A binder at this site on aminoglycoside 3-N-acetyltransferase I from Bacteroidota has to satisfy the backbone hydrogen bonds of an exposed strand while covering an adjacent helix that mixes nonpolar and charged side chains. Every structure and binding outcome described here was computed, and none was measured.

Target sequence: MEIEIQLLQPKNRQELDELISVFERVFEMIHFTRPSQVHLETLLNKENFMAVTAKCEQKVIAGLTVYVLDQYYSEKPLAYIYDLAVLNEYQRMGVGRKLIAFIRELCRQKGFEEVFVQADKVDDYAIDFYRSTQPTDEEQVVHFYYKL

Starting minibinder, 93 residues: ESLKMLVLRGRFDEEELTPEVLEKAAEKGKKKYPDKSFMVLYIDGFLFIAPLDGDYRFDTSEYLQAVAVYNGETDTATVLTPEESKEFFEELQ

Predicted complex (target, then binder):
Amino acid sequence: MEIEIQLLQPKNRQELDELISVFERVFEMIHFTRPSQVHLETLLNKENFMAVTAKCEQKVIAGLTVYVLDQYYSEKPLAYIYDLAVLNEYQRMGVGRKLIAFIRELCRQKGFEEVFVQADKVDDYAIDFYRSTQPTDEEQVVHFYYKL
Amino acid sequence: ESLKMLVLRGRFDEEELTPEVLEKAAEKGKKKYPDKSFMVLYIDGFLFIAPLDGDYRFDTSEYLQAVAVYNGETDTATVLTPEESKEFFEELQ
Repeated sequence: MEIEIQLLQPKNRQELDELISVFERVFEMIHFTRPSQVHLETLLNKENFMAVTAKCEQKVIAGLTVYVLDQYYSEKPLAYIYDLAVLNEYQRMGVGRKLIAFIRELCRQKGFEEVFVQADKVDDYAIDFYRSTQPTDEEQVVHFYYKL
Repeated sequence: ESLKMLVLRGRFDEEELTPEVLEKAAEKGKKKYPDKSFMVLYIDGFLFIAPLDGDYRFDTSEYLQAVAVYNGETDTATVLTPEESKEFFEELQ
């Protein structure tokens, strides 16, 4: 089976919607409100958002999203991988590692200072996965929420 | 036509990029992109195939090298050295 990796453009809003369904399945999301197609197209038009899909036989089976953070301590931006998922039936094909390789190099070529990602401390699968992609370093942080 | 890449199975060390491996990559590229020119990119241990008419420009780096280029007009594949990869991207612009 061949895997096609694509950086999405605004015309690819349907593929972003399919990627959101991948996230819904893998993360077992049961209480989110799915945004409108107009909202998705708007996201893809923003310079601070990127979405990458992996397709097999025309089906979106994996992908990741990135938020771009402009810095005030450097002229180079940071790339924050927000979500990354691979459908369970495709996880033995190394798709996640290929997505990481793709986004690291894309961001390097675009002049980013750093690509980073976070995993829940109790999510051993995600932690083991990211450690296998040869990150430069890792840190422990506490994430505080302030509901508004 | 946004940037799309075919990614090949397996992870490769540089020593494993034999002519046989690159020939198989080119054959997959010809099947995926008939009548198009494409490049075979080595990115952080993985082989990707990208058509030359894509939206993004890459450059040779510590982690990216064009290891082969296929010319769809002449039906020829050329294996590139690291220096030739750098020259290729400079000319591609």

In the starting model, binder Met5 and Val7 paired through their backbones with target Ile5 and Ile3, while binder Ile43, Phe46 and Phe48 lay against the helix. This design was the first baseline, and a variant replaced the baseline only if it ranked higher.

The variant combining Glu1 to Ser and Leu64 to Met showed reduced predicted binding. In the binder's loops, Glu1 had grazed target Lys11 and Leu64 had rested against target Glu105. The variant could not be placed reliably on the target, and the effects of the two mutations could not be separated.

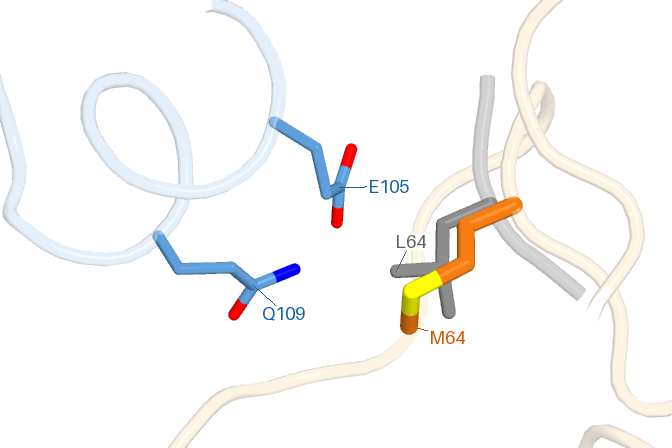
Leu64 to Met near target Glu105 and Gln109, with the old side chain in gray, the new one in orange and target residues in blue. Only one of the repeated predictions is pictured each time, with dashes for its possible hydrogen bonds; the text follows the consensus of the predictions, so the two can differ.

Once Arg11 was changed to Glu, the predicted interaction was greatly strengthened. Arginine in this binder loop had made no lasting contact, whereas glutamate formed a salt bridge with target Arg97. The charge reversal probably turned repulsion near a basic stretch of the helix into attraction. Glu11 entered the baseline.

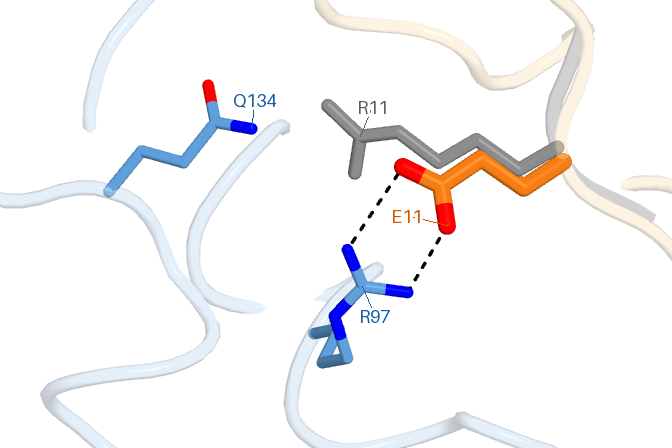
Arg11 to Glu, with target Arg97 and Gln134.

With Arg9 to Leu and Asp59 to Asn, the target was predicted to be held far more weakly. Binder Arg9 had brushed target Met1, Met93 and Lys98, and the backbone of binder Asp59 had hydrogen-bonded to target Gln109. The two loop mutations left no dependable model of the complex to explain the loss, and both were dropped.

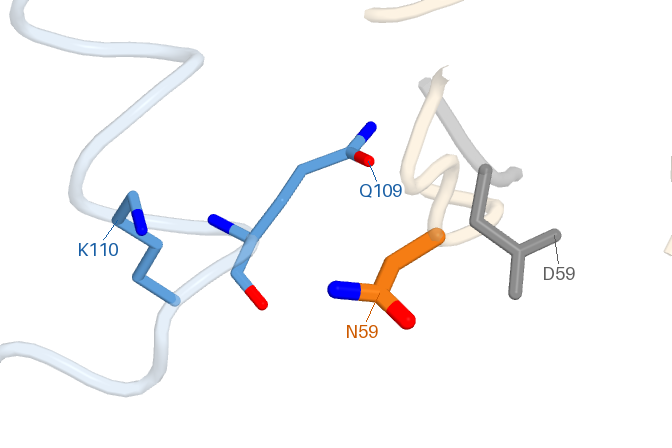
Asp59 to Asn, overlaid on the earlier design's pose, with target Gln109 and Lys110.

Arg9 to Glu was evaluated, and the verdict was a predicted gain. Glutamate replaced the glancing contacts of arginine with a hydrogen bond to the backbone of target Met1, and its charge may have better suited nearby target Lys98. Binder Ile43 and Phe48 gained contact with target Ala101, although binder Phe58 lost contact with target Leu106 and binder Ser61 lost its hydrogen bond to target Glu105. Glu9 was retained.

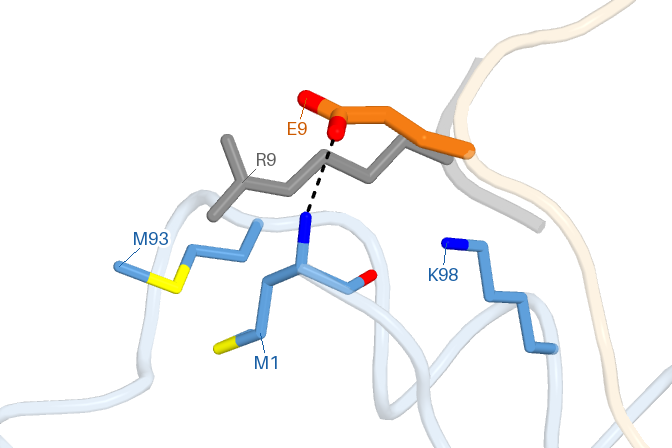
Arg9 to Glu, with target Met1, Met93 and Lys98.

Benchmarked against the baseline, the Leu8 to Gln variant ranked far lower for predicted binding. Both residues in this binder loop only skimmed target Lys98, so the contacts did not explain the result. Leucine may have supported the binder's own fold just beyond the pairing strand.

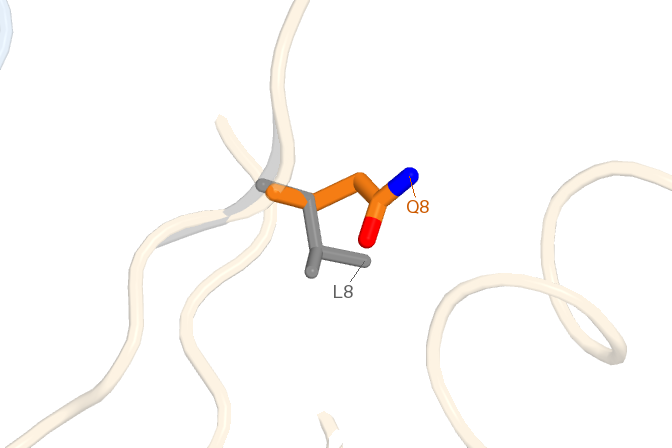
Leu8 to Gln, with no target residue near enough to be drawn.

The computed binding outcome for Lys4 to Arg was a loss. Lysine in the binder's first strand had lain against target Glu4 and Gln6. Arginine kept both contacts and added a salt bridge to the former and a hydrogen bond to the latter, which left the lower rank unexplained.

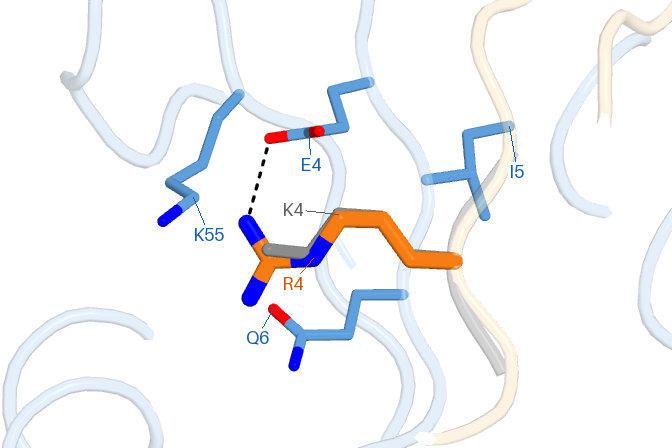
Lys4 to Arg, with target Glu4, Ile5, Gln6 and Lys55.

The Asp44 to Val variant showed reduced binding in the prediction. Aspartate in this binder loop had touched target Ala101 and formed a salt bridge with target Arg104. Valine kept only the alanine contact, suggesting that leaving Arg104 unengaged carried a cost.

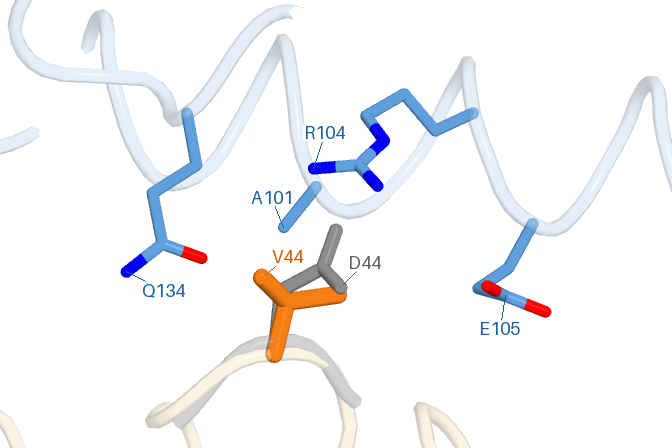
Asp44 to Val, with target Ala101, Arg104 and Glu105.

Once Lys32 to Asn and Phe48 to Ile were introduced, the modelled interaction was severely undermined. Lys32 in the binder's first helix had formed a salt bridge with target Glu4, and Phe48 in its third strand had covered target Ala101 and Phe102. The variant's placement was uncertain, and loss of the charge, the ring or both could have been responsible.

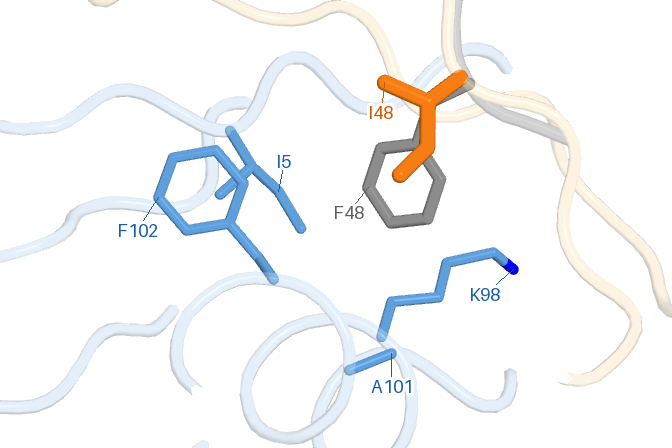
Phe48 to Ile, with target Ile5, Lys98, Ala101 and Phe102.

With Tyr63 to Ser, the target was expected to be held about equally tightly. Tyrosine in this binder loop had leaned on target Arg108, and serine kept that contact while adding a hydrogen bond. The ring therefore appeared dispensable, but the baseline stayed as it was.

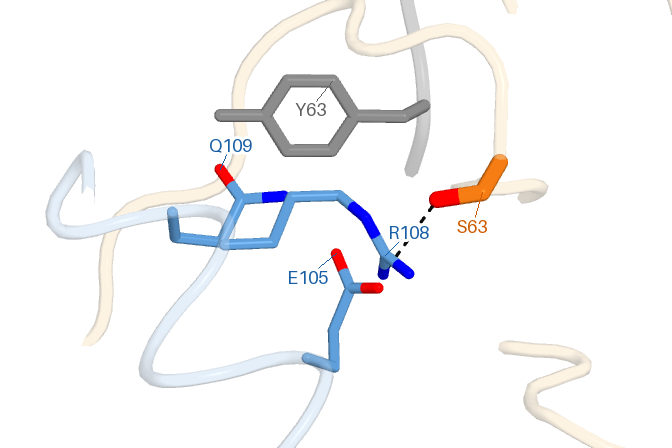
Tyr63 to Ser, with target Glu105, Arg108 and Gln109.

Leu3 to Trp and Tyr63 to Asn were assessed together and gave a predicted gain. Binder Leu3, just ahead of the first strand, had paired with the backbone of target Leu7 and touched target Phe102. Tryptophan did both and also reached target Glu105, Leu106 and Gln109, while binder Asn63 stayed against target Arg108. Broader coverage of the helix was a plausible cause, although this variant did not isolate it. Both mutations were carried forward.

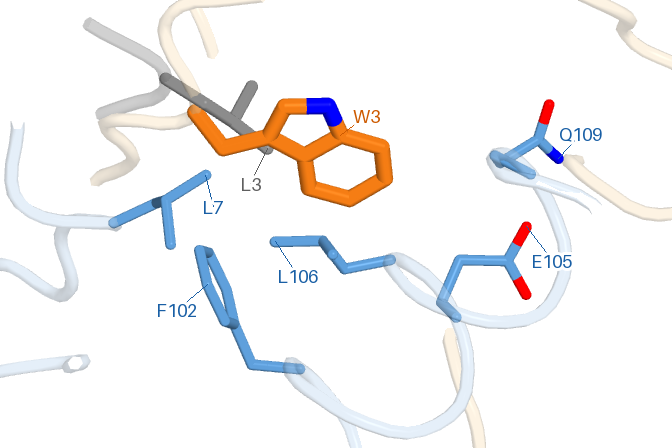
Leu3 to Trp, with target Leu7, Phe102, Glu105, Leu106 and Gln109.

Compared with the new baseline, the variant carrying Trp3 to Leu and Lys24 to Glu ranked lower for computed binding. Leucine kept the backbone pairing with target Leu7 but gave up the helix contacts. Position 24 in the binder's helix made no stable target contact with either residue, so losing the indole was the likelier cause, though a charge effect remained possible.

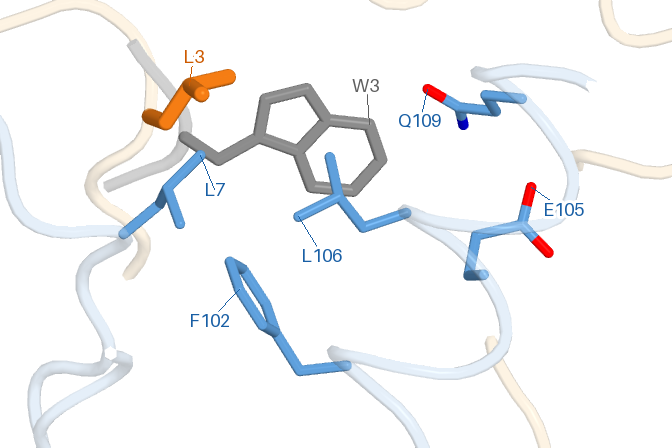
Trp3 to Leu, with target Leu7, Phe102, Glu105, Leu106 and Gln109.

For Met5 to Tyr with Leu6 to Ile, the predicted outcome against the baseline was a loss. In the binder's first strand, Tyr5 preserved the pairing with target Ile5 and the contact with target Phe102, while Ile6 touched target Glu4 in addition to Glu2. Binder Asn63 lost contact with target Arg108, but the contacts offered no clear explanation.

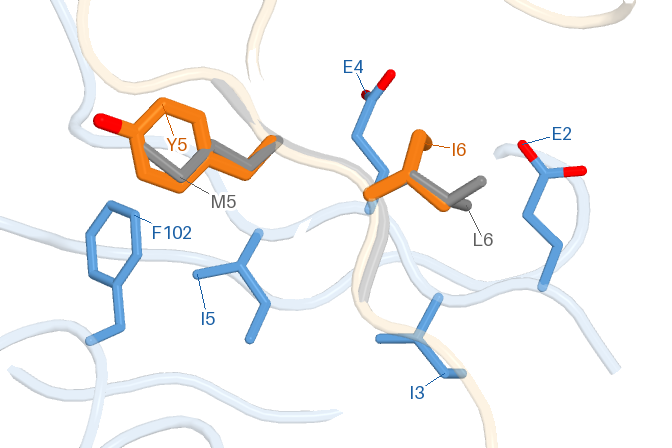
Met5 to Tyr and Leu6 to Ile, with target Glu2, Glu4, Ile5 and Phe102.

The variant pairing Leu8 to Gln with Leu64 to Tyr showed sharply reduced predicted binding. In the baseline, the backbone of binder Leu8 hydrogen-bonded to target Lys98, and binder Leu64 met target Glu105. No reliable arrangement emerged for the variant. Gln8 had already been costly alone, so the result said little about Tyr64.

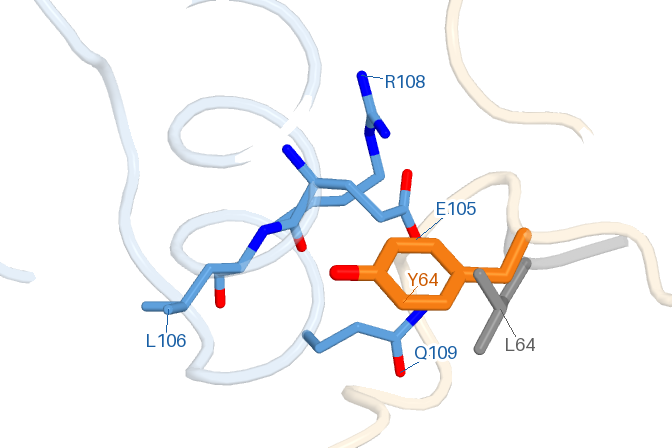
Leu64 to Tyr, overlaid on the earlier design's pose, with target Glu105, Leu106, Arg108 and Gln109.

After Lys32 to His and Phe46 to Asp were made, the computed interaction was greatly weakened. Binder His32 traded the salt bridge with target Glu4 for hydrogen bonds to Glu2 and Glu4. In the binder's third strand, Phe46 had lain across target Arg97, Lys98 and Ala101, whereas aspartate formed salt bridges with the two basic residues. The loss may have reflected the missing lysine charge, the cost of stripping water from the new carboxylate, or both.

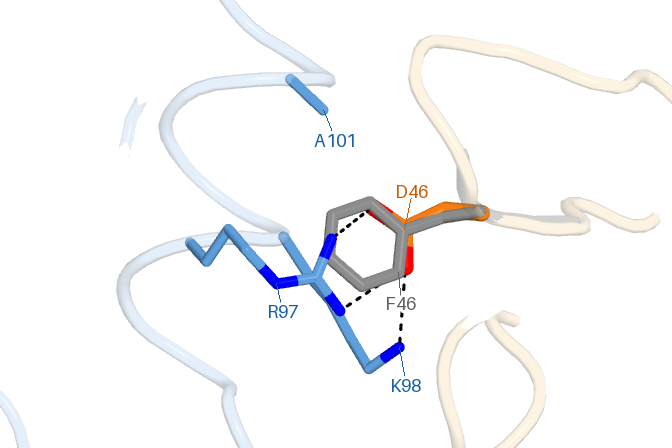
Phe46 to Asp, with target Arg97, Lys98 and Ala101.

With Trp3 to Glu, the target was predicted to be held much more weakly. Glutamate kept the backbone pairing and touched target Leu7 and Leu106, but lost target Phe102, Glu105 and Gln109. This single mutation supported the value of a large ring here, although placing an acid near target Glu105 may have added to the penalty.

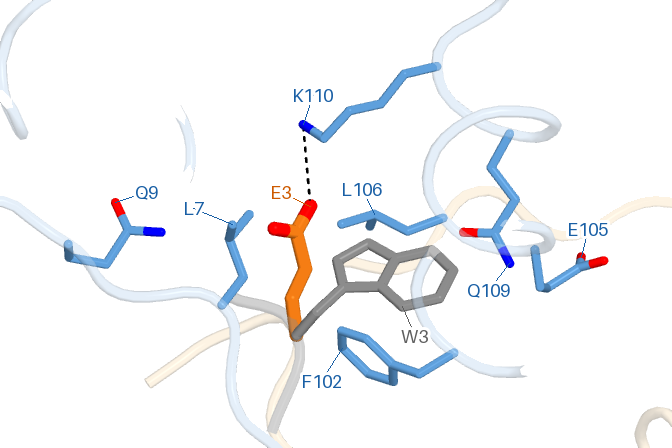
Trp3 to Glu, with target Leu7, Phe102, Glu105, Leu106 and Gln109.

Asp44 to Tyr was evaluated, and the predicted effect was roughly neutral. Tyrosine gave up the salt bridge but lay against target Ala101, Arg104 and Glu105. Unlike valine it still reached Arg104, suggesting that packing could substitute for charge pairing. The baseline kept Asp44.

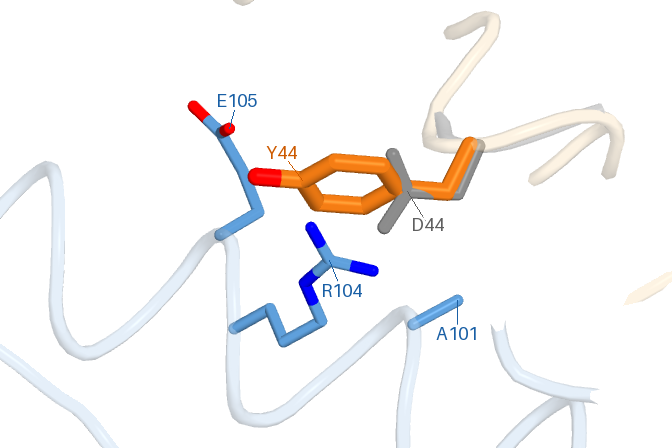
Asp44 to Tyr, with target Ala101, Arg104 and Glu105.

Set against the baseline, the variant with Phe46 to Asn and Asp59 to Thr ranked higher for predicted binding. Binder Asn46 exchanged the ring's packing for a hydrogen bond to target Lys98. Binder Asp59 had by then only grazed target Gln109, whereas Thr59 hydrogen-bonded to it through its own backbone and also to the glutamine's backbone. The backbone of binder Gly10 gained a bond to target Lys98, and binder Phe48 regained target Ala101. Neither mutation could be credited alone, and both were kept.

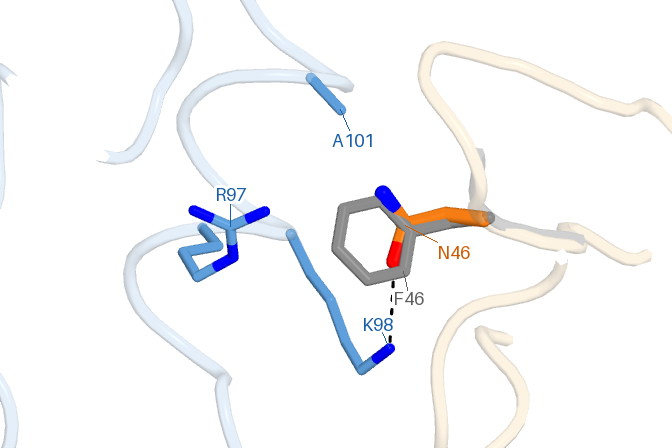
Phe46 to Asn, with target Arg97, Lys98 and Ala101.

This last variant was the best overall and ranked far above the start in predicted binding, with a confidently modelled interface. It carried Leu3 to Trp, Arg9 to Glu, Arg11 to Glu, Phe46 to Asn, Asp59 to Thr and Tyr63 to Asn.

Final sequence: ESWKMLVLEGEFDEEELTPEVLEKAAEKGKKKYPDKSFMVLYIDGNLFIAPLDGDYRFTTSENLQAVAVYNGETDTATVLTPEESKEFFEELQ

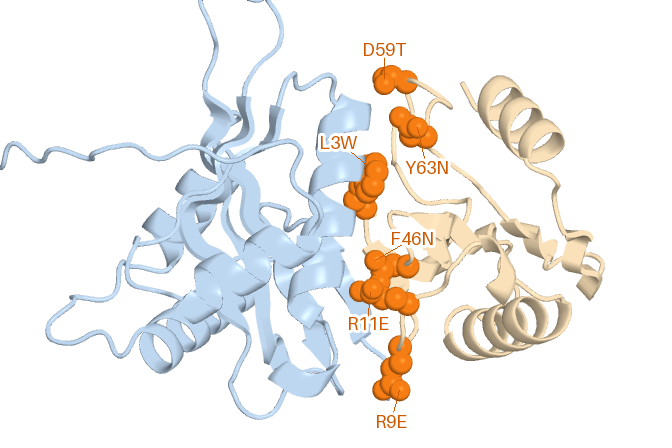
The final complex, with the target in pale blue, the binder in pale orange and side chains that differ from the start as orange spheres.

Overall, the predictions favored a binder whose positions 3, 5 and 7 paired with the backbone of target Leu7, Ile5 and Ile3, with a large aromatic residue at 3 covering target Phe102 and Leu106. They favored glutamate over arginine at binder positions 9 and 11, near target Lys98 and Arg97, and a side chain at 44 that engaged target Arg104 by charge or by packing. Neutral hydrogen-bonding residues at 46 and 59, facing target Lys98 and Gln109, were favored as a pair, and position 63 tolerated small polar residues.

The predictions also favored keeping binder Leu8 and Lys4 and, on the weaker evidence of paired mutations, Met5, Leu6, Lys32, Phe48 and Leu64. The clearest choices to avoid were glutamate at 3 and glutamine at 8, followed by valine at 44 and arginine at 4. Added salt bridges did not by themselves ensure better predicted binding.